A nanobody against ribose-5-phosphate isomerase B

A phenylalanine in a loop near the target's C-terminus offers a binder both an aromatic ring and backbone hydrogen bonds. The rest of this site, on bacterial ribose-5-phosphate isomerase B, mixes aspartates with hydrophobic patches. Every statement about binding here rests on predicted structures, and neither structures nor outcomes are measured.

Target sequence: MKIAIGNDHAGTDYKLAIVGLLKSMSIEITNYGTDTIDSVDYADFVHPVATDVHNDDVDFGIIICGSGNGASMTANKHQKVRCALCWTKEIVQLSREHNDANILSIPARFVSLPQALEMVKTFLDTPFEGGRHERRIEKIPCS

Starting nanobody: DVQLVESGGGLVQPGGSLRLSCAASESISRFVYMAWYRQGPGEQRELVAVIRRTGPTRYADSVKGRFTISRDNAKNMVYLLMSNLRPEDTAVYYCNRGPFAPWGQGTQVTVSS

Predicted starting complex, target first:
Amino acid sequence: MKIAIGNDHAGTDYKLAIVGLLKSMSIEITNYGTDTIDSVDYADFVHPVATDVHNDDVDFGIIICGSGNGASMTANKHQKVRCALCWTKEIVQLSREHNDANILSIPARFVSLPQALEMVKTFLDTPFEGGRHERRIEKIPCS
Amino acid sequence: DVQLVESGGGLVQPGGSLRLSCAASESISRFVYMAWYRQGPGEQRELVAVIRRTGPTRYADSVKGRFTISRDNAKNMVYLLMSNLRPEDTAVYYCNRGPFAPWGQGTQVTVSS
């Protein structure tokens, strides 16, 4: 399994903990940063993740920002990306089961770190249901 | 929970071939990828081959050109065709759908003269 991960300064501590979890599972990670608490522009760290997912270079992306809204909007500009902004385990499950989400967006200011780690595990372990959901997700891209 | 059952292992001579099978209890098109792993005596489990739902395959350097992963979505089967087998390919082989998914019993492959 290969994962691209990126964050703004609000997400650095969460990203580091998530990277630790994924490395303990021998998951290959491309970390686009940021790795400090210095203020940055979220799009600079989200576009590389979304590009890797769009190009089928990784299996999933994970992005972590304060509210997650700007990061999610940025990721969803990429045609093959289905980014889900999630704040509960149940929303993560549905984003996978119903929507075949390929990027998880974590709002670091609105979820605890243990909850974020549980959401990552759920995201990576929950299969897509297929069936009627396949037709629906095929309508998401603009062209 | 999806169950994965490995089969097709056995004793084979160096240079021989085997095809391993992985039978899934549910549709494999639900998973982003399927993979084969192996674990030799006293070794850690290592990734051997990956097939993504979108089609691309990847291989460990030690098996490139000798092993081929494939799948049959209609039968819910994943295969590992192993050619030109070497003694160092001796291991228990496992298929899996993700790092958090449970492991099956695996299938033993033994390459010896």

Residues are numbered sequentially along each chain, without an antibody numbering scheme. That phenylalanine is the target's Phe128, and the nanobody meets it with CDR1, while CDR2 faces a group of aspartates and CDR3 lies against helices. All changes are in the nanobody. Each mutant is made from and compared with the parent, the best design so far.

Is R53Q predicted to make the nanobody a weaker binder?

Result: Yes, weaker. Arg53 in CDR2 forms a salt bridge with the target's Asp100, despite lying near the target's positive Arg82. Glutamine is shorter and uncharged, and the mutant has no reliable placement, suggesting that the bridge outweighs the repulsion.

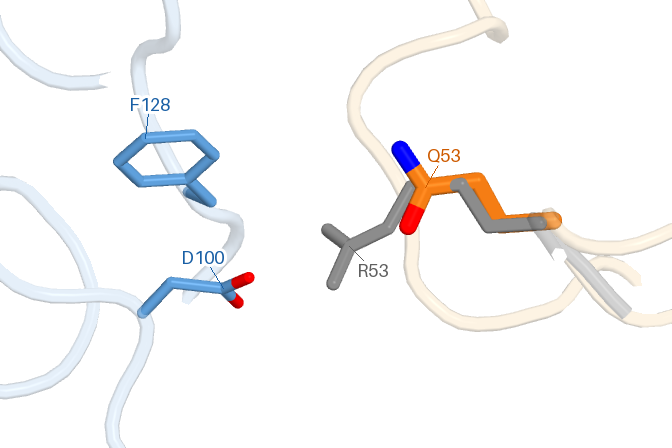
R53Q near the target's Asp100 and Phe128, with the old side chain gray, the new one orange and target residues blue. The close-ups each come from a single predicted structure, whose polar contacts are dashed; only those that persist from model to model count as bonds in the text.

Does R97F+P99N raise, lower or preserve predicted binding?

Result: Lowers it. In CDR3, Arg97 holds the target's Asp125 through a salt bridge and a hydrogen bond to its backbone, while Pro99 rests against the target's Met1, Met25 and Ile27. Phenylalanine cannot pair with an acid, and asparagine is polar for so greasy a patch. Either could explain the uncertain docking.

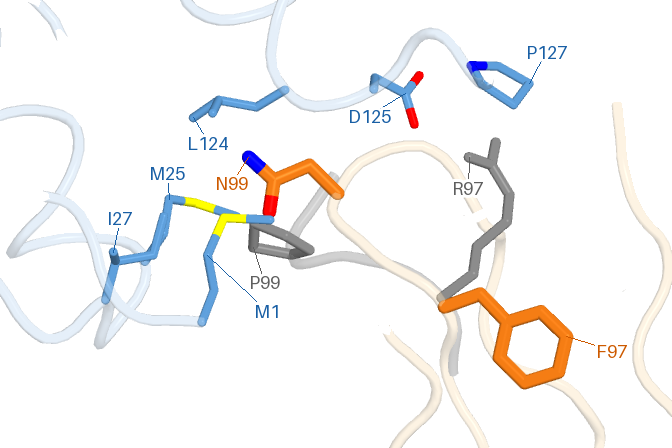
R97F+P99N laid onto the parent's pose, with the target's Met1, Met25, Ile27 and Asp125.

What is the predicted verdict on R58L?

Result: Detrimental. Arg58 in CDR2 lies against the target's Lys2. Removing a like charge might seem helpful, yet the leucine mutant finds no dependable position. The contacts do not readily explain this.

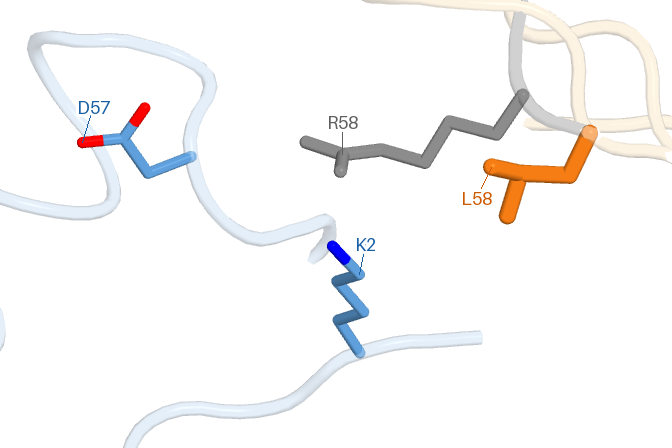
R58L beside the target's Lys2 and Asp57.

With Y33R+T54S, is modelled binding increased, decreased or unchanged?

Result: About unchanged. Arginine at CDR1 position 33 touches the target's Met1 as tyrosine does, and serine at CDR2 position 54 keeps threonine's hydrogen bond to the target's Asp56. The starting design remains the parent.

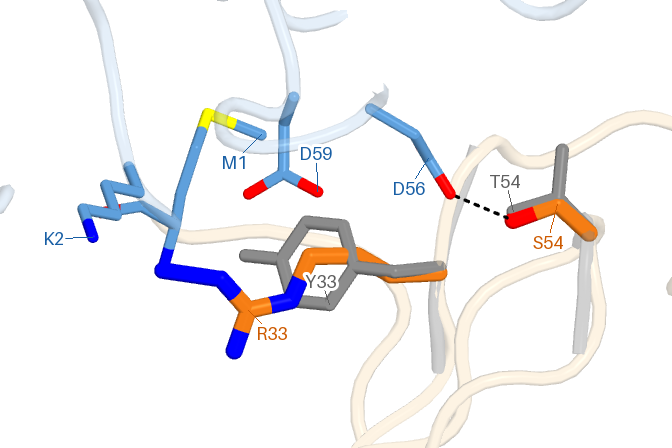
Y33R+T54S with the target's Met1, Lys2, Asp56 and Asp59.

Does T54S+F100L weaken the expected binding?

Result: No, it strengthens it. Ser54 keeps the bond to the target's Asp56. In CDR3, Leu100 retains phenylalanine's contacts with the target's Met25, Lys121 and Asp125 but loses Leu124, and the nanobody's Tyr33 now also reaches the target's Asp59. A smaller hydrophobe may seat better against the helices, though neither change is tested alone. Both pass into the new parent.

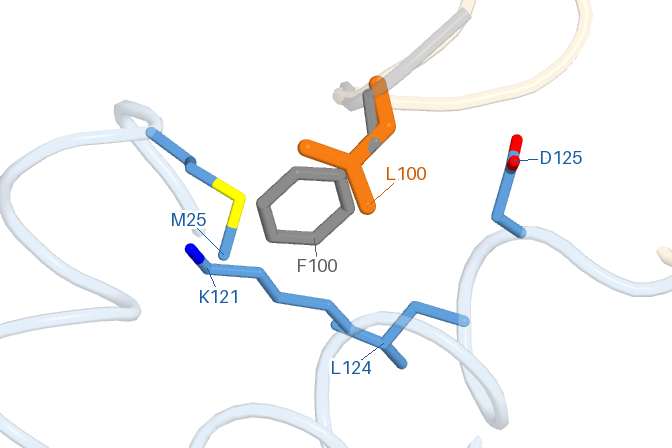
F100L among the target's Met25, Lys121, Leu124 and Asp125.

Is Y33H+R97Y expected to raise, lower or preserve binding?

Result: Lowers it sharply. Histidine offers less surface than Tyr33 to the target's Met1 and Asp59, and tyrosine at 97 cannot form the salt bridge to the target's Asp125. No convincing complex emerges, and the blame cannot be divided.

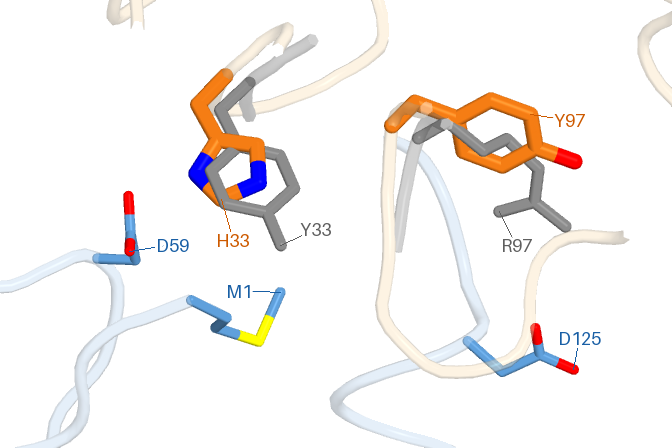
Y33H+R97Y with the target's Met1, Asp59 and Asp125.

How is R52A+G98D predicted to fare?

Result: Very poorly. Arg52 in CDR2 forms salt bridges with the target's Asp56 and Asp59 and hydrogen bonds to the backbone of that loop, all beyond alanine. Gly98 in CDR3 has no steady contact, but aspartate there brings negative charge toward an acidic site. Both may contribute to the unresolved binding mode.

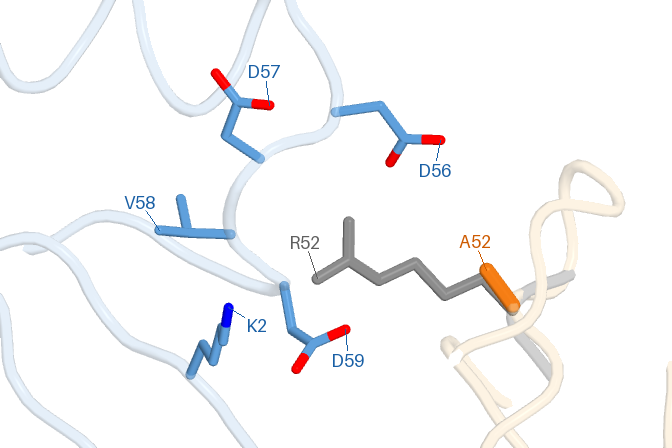
R52A laid onto the parent's pose, beside the target's Asp56, Asp57, Val58 and Asp59.

How should the computed effect of Y33R+A101Y on binding be classed?

Result: Greatly decreased. Tyr33 contacts the target's Met1 and Asp59, while Ala101 in CDR3 only grazes the target's Asp125. The mutant cannot be placed with confidence. Arginine at 33 is tolerated in Y33R+T54S, so crowding by Tyr101 is a suspect, although the parents differ.

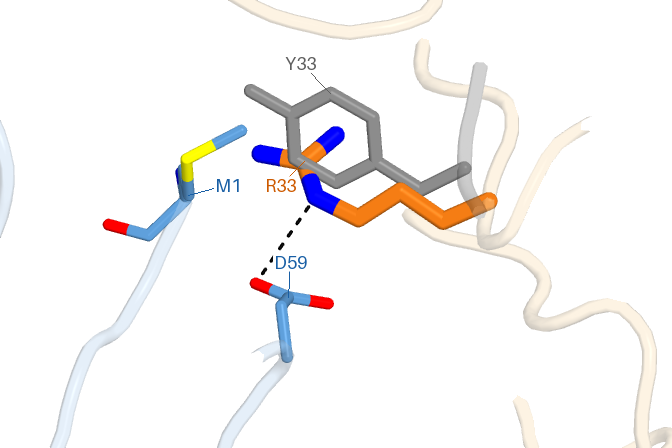
Y33R next to the target's Met1 and Asp59.

Does R53K make the nanobody a weaker binder in the prediction?

Result: Yes, much weaker. Lysine keeps the positive charge, yet no settled pose remains. The bridge to the target's Asp100 probably depends on arginine's longer reach or its flat guanidinium group, which can donate hydrogen bonds in several directions.

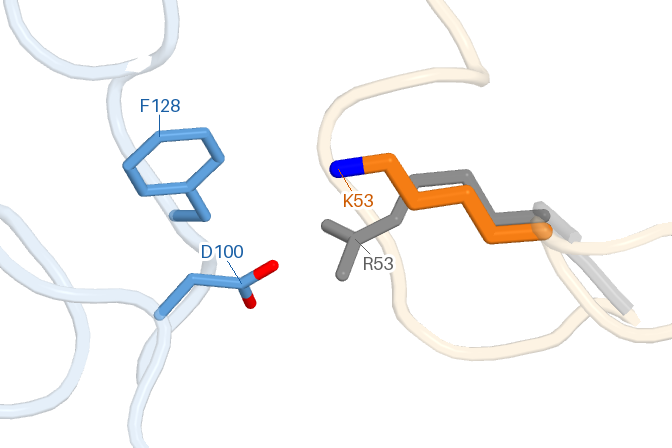
R53K near the target's Asp100 and Phe128.

What does Y33P do to predicted binding?

Result: Lowers it steeply. Proline has little reach toward the target's Met1 and Asp59, which Tyr33 touches. It also restricts the backbone and removes an amide hydrogen, so a distorted CDR1 may underlie the poorly defined complex.

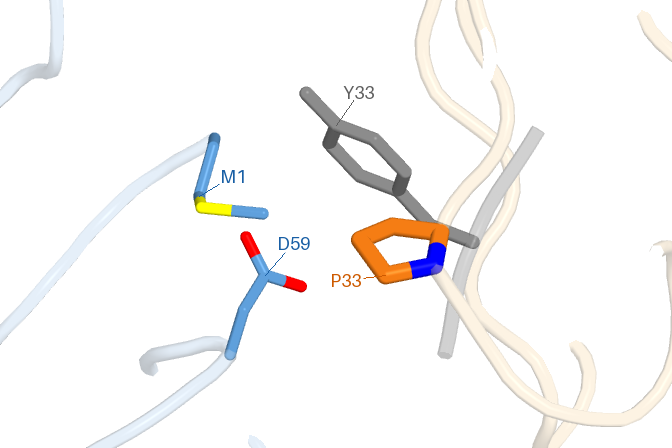
Y33P with the target's Met1 and Asp59.

What verdict does the model give on R52K?

Result: Beneficial. Lys52 keeps the salt bridges to the target's Asp56 and Asp59. Its hydrogen bonds go to the backbone of the target's Asp56 and Val58, where arginine's go to Asp56 and Asp57. The compact amine may fit this acidic loop more neatly. This mutant becomes the parent.

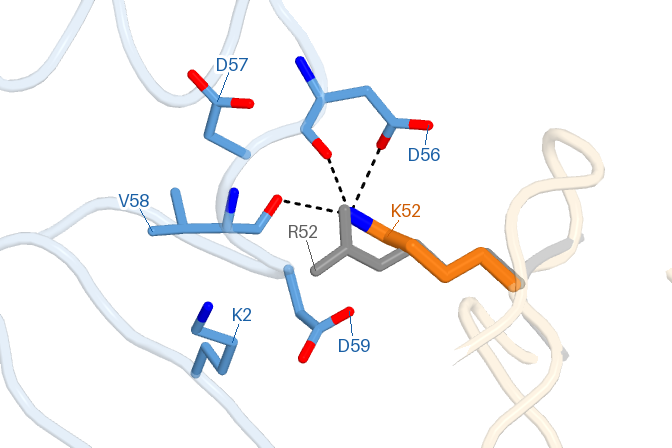
R52K against the target's Asp56, Asp57, Val58 and Asp59.

Is expected binding increased, decreased or unchanged by R30Y+R97N?

Result: Strongly decreased. Arg30 in CDR1 lies against the target's Phe128, and their backbones share a hydrogen bond. Tyrosine could in principle keep that bond but may fit badly, while Asn97 gives up the charge that pairs with the target's Asp125. The docking becomes unreliable, and either change could be responsible.

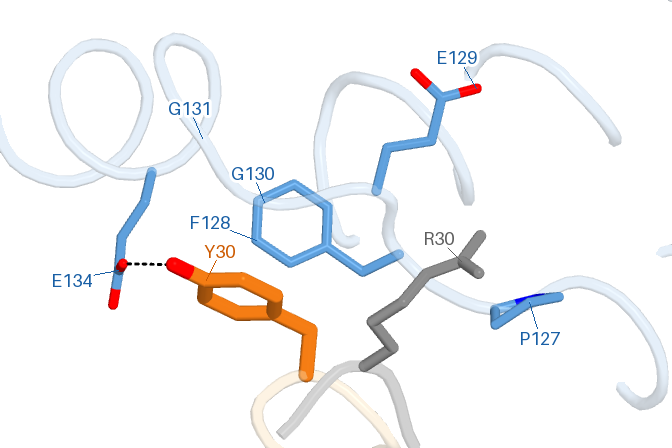
R30Y by the target's Pro127, Phe128 and Glu129.

Is F31Y+Y33L predicted to leave a weaker binder?

Result: No, a stronger one. Both changes are in CDR1. Tyr31 rests on the target's Pro127 as phenylalanine does, a common pairing of rings, and Leu33 keeps tyrosine's contacts with the target's Met1 and Asp59. The partners stay the same, so the contacts do not explain the gain or assign it to one change. Both are carried forward.

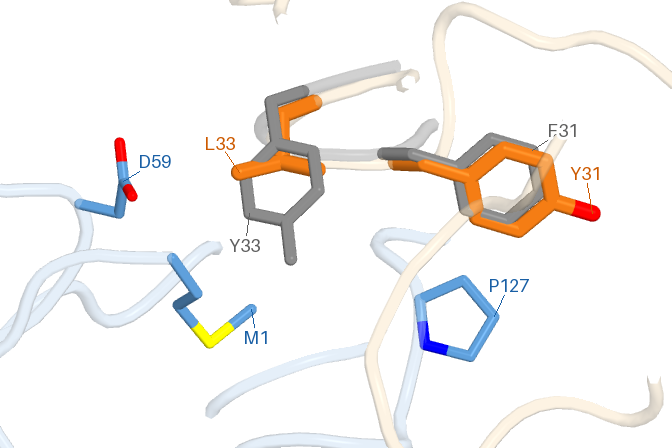
F31Y+Y33L with the target's Met1, Asp59 and Pro127.

Does R53I+A101R raise, lower or preserve modelled binding?

Result: Lowers it greatly. Isoleucine cannot replace Arg53 in the bridge to the target's Asp100. Arginine at 101 might seem suited to the target's Asp125, which alanine just brushes, but the model settles on no clear arrangement. The other changes at 53 suggest that losing that arginine could suffice.

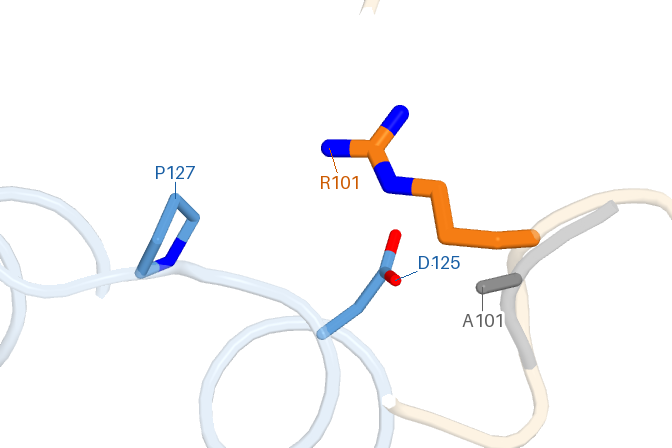
A101R laid onto the parent's pose, near the target's Asp125 and Pro127.

What is the computed verdict on K52R+P99A?

Result: Highly detrimental. Arg52 still bridges the target's Asp56 and Asp59, but Ala99 only skims the target's Met25, Ser26 and Ile27, where proline nestles against Met1, Met25 and Ile27. The nanobody's Ser54 loses its bond to Asp56, Arg30 its packing with Phe128, and Leu100 trades Met25 for Leu124, while Arg97 gains packing with Asp125. The whole interface seems to shift. Since K52R undoes an earlier gain, alanine cannot take all the blame.

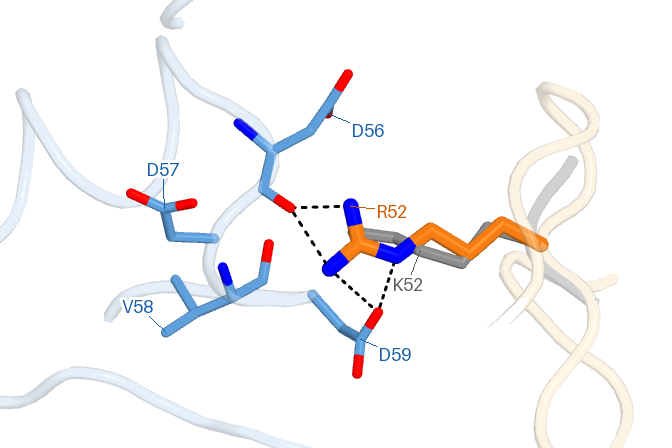
K52R beside the target's Asp56, Asp57, Val58 and Asp59.

Which way does R30M+L100H move predicted binding?

Result: Far down. Arg30 covers the target's Pro127 and Phe128 and hydrogen bonds to the Phe128 backbone, and methionine lacks its polar tip. Histidine puts a polar ring where Leu100 meets the target's Met25, Lys121 and Asp125. Either mismatch might account for the lack of a trustworthy pose.

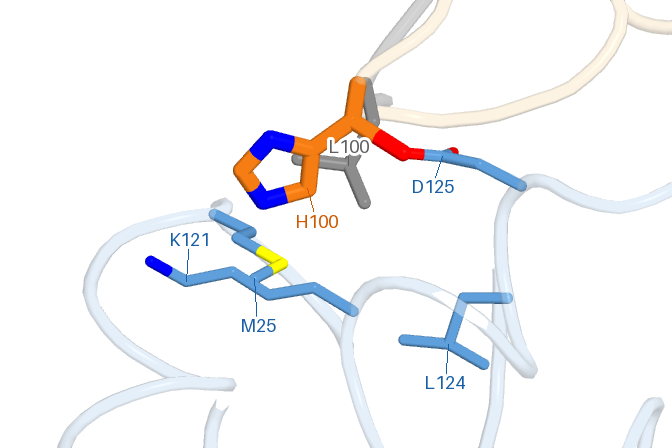
L100H among the target's Met25, Lys121, Leu124 and Asp125.

Is R30I+L33R expected to weaken binding?

Result: Yes, severely. Short, branched isoleucine cannot copy Arg30's reach along the target's Pro127 and Phe128, and arginine replaces Leu33's compact contact with the target's Met1 and Asp59. The placement becomes doubtful. Arginine at 33 is tolerated in one earlier mutant, which hints at position 30 without isolating it.

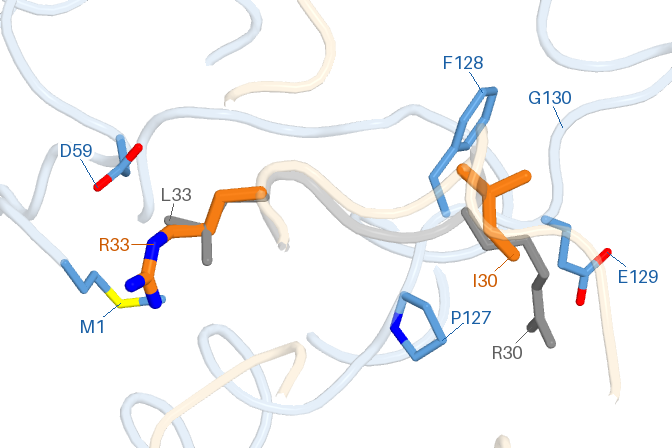
R30I+L33R with the target's Met1, Asp59, Pro127 and Phe128.

Does Y31L+S54D raise, lower or preserve computed binding?

Result: Lowers it drastically. Leucine removes the aromatic ring that meets the target's Pro127, and aspartate sets a negative charge where Ser54 hydrogen bonds to the target's Asp56. Lost packing and repulsion are both plausible reasons why no firm pose appears.

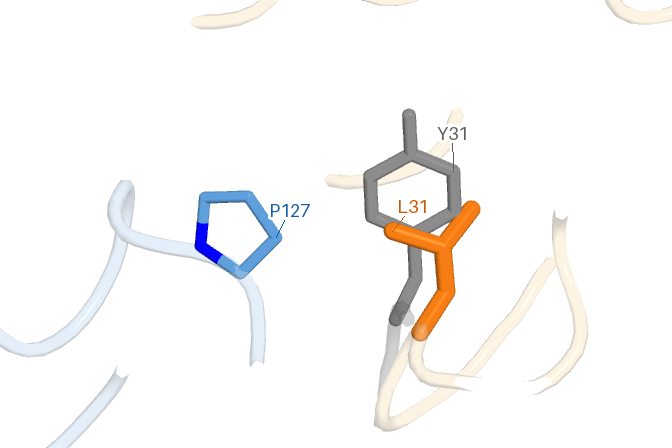
Y31L laid onto the parent's pose, next to the target's Pro127.

The best design overall carries F31Y+Y33L+R52K+T54S+F100L. It is predicted to bind far better than the starting nanobody, though its modelled interface is only moderately confident.

Final nanobody: DVQLVESGGGLVQPGGSLRLSCAASESISRYVLMAWYRQGPGEQRELVAVIKRSGPTRYADSVKGRFTISRDNAKNMVYLLMSNLRPEDTAVYYCNRGPLAPWGQGTQVTVSS

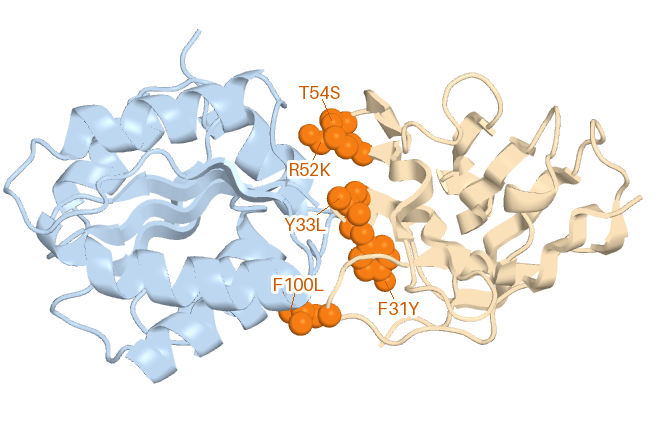
The whole final complex, with the target pale blue, the nanobody pale orange and the side chains that differ from the start as orange spheres.

What does this target want from a binder? The predictions favor positive side chains matched in shape to its aspartates: lysine at nanobody position 52 for the target's Asp56 and Asp59, arginine at 53 for Asp100, and arginine at 97 for Asp125. They also favor keeping Arg30 along the target's Phe128, and Arg58 despite the target's nearby Lys2. The evidence at 52, 53 and 58 includes single changes, while the rest comes mostly from pairs.

Around these charges, the favored nanobody has an aromatic ring at 31 for the target's Pro127, leucine at 33 for Met1, a small hydroxyl at 54 for Asp56, and Pro99 and Leu100 for the hydrophobic patch around Met25. The predictions argue against proline at 33 and against even lysine at 53. Less certainly, they disfavor acids at 54 or 98, polar residues at 99 or 100, and bulk at 101. All the predicted gains come from modest changes that preserve the existing charge pairs and hydrophobic character.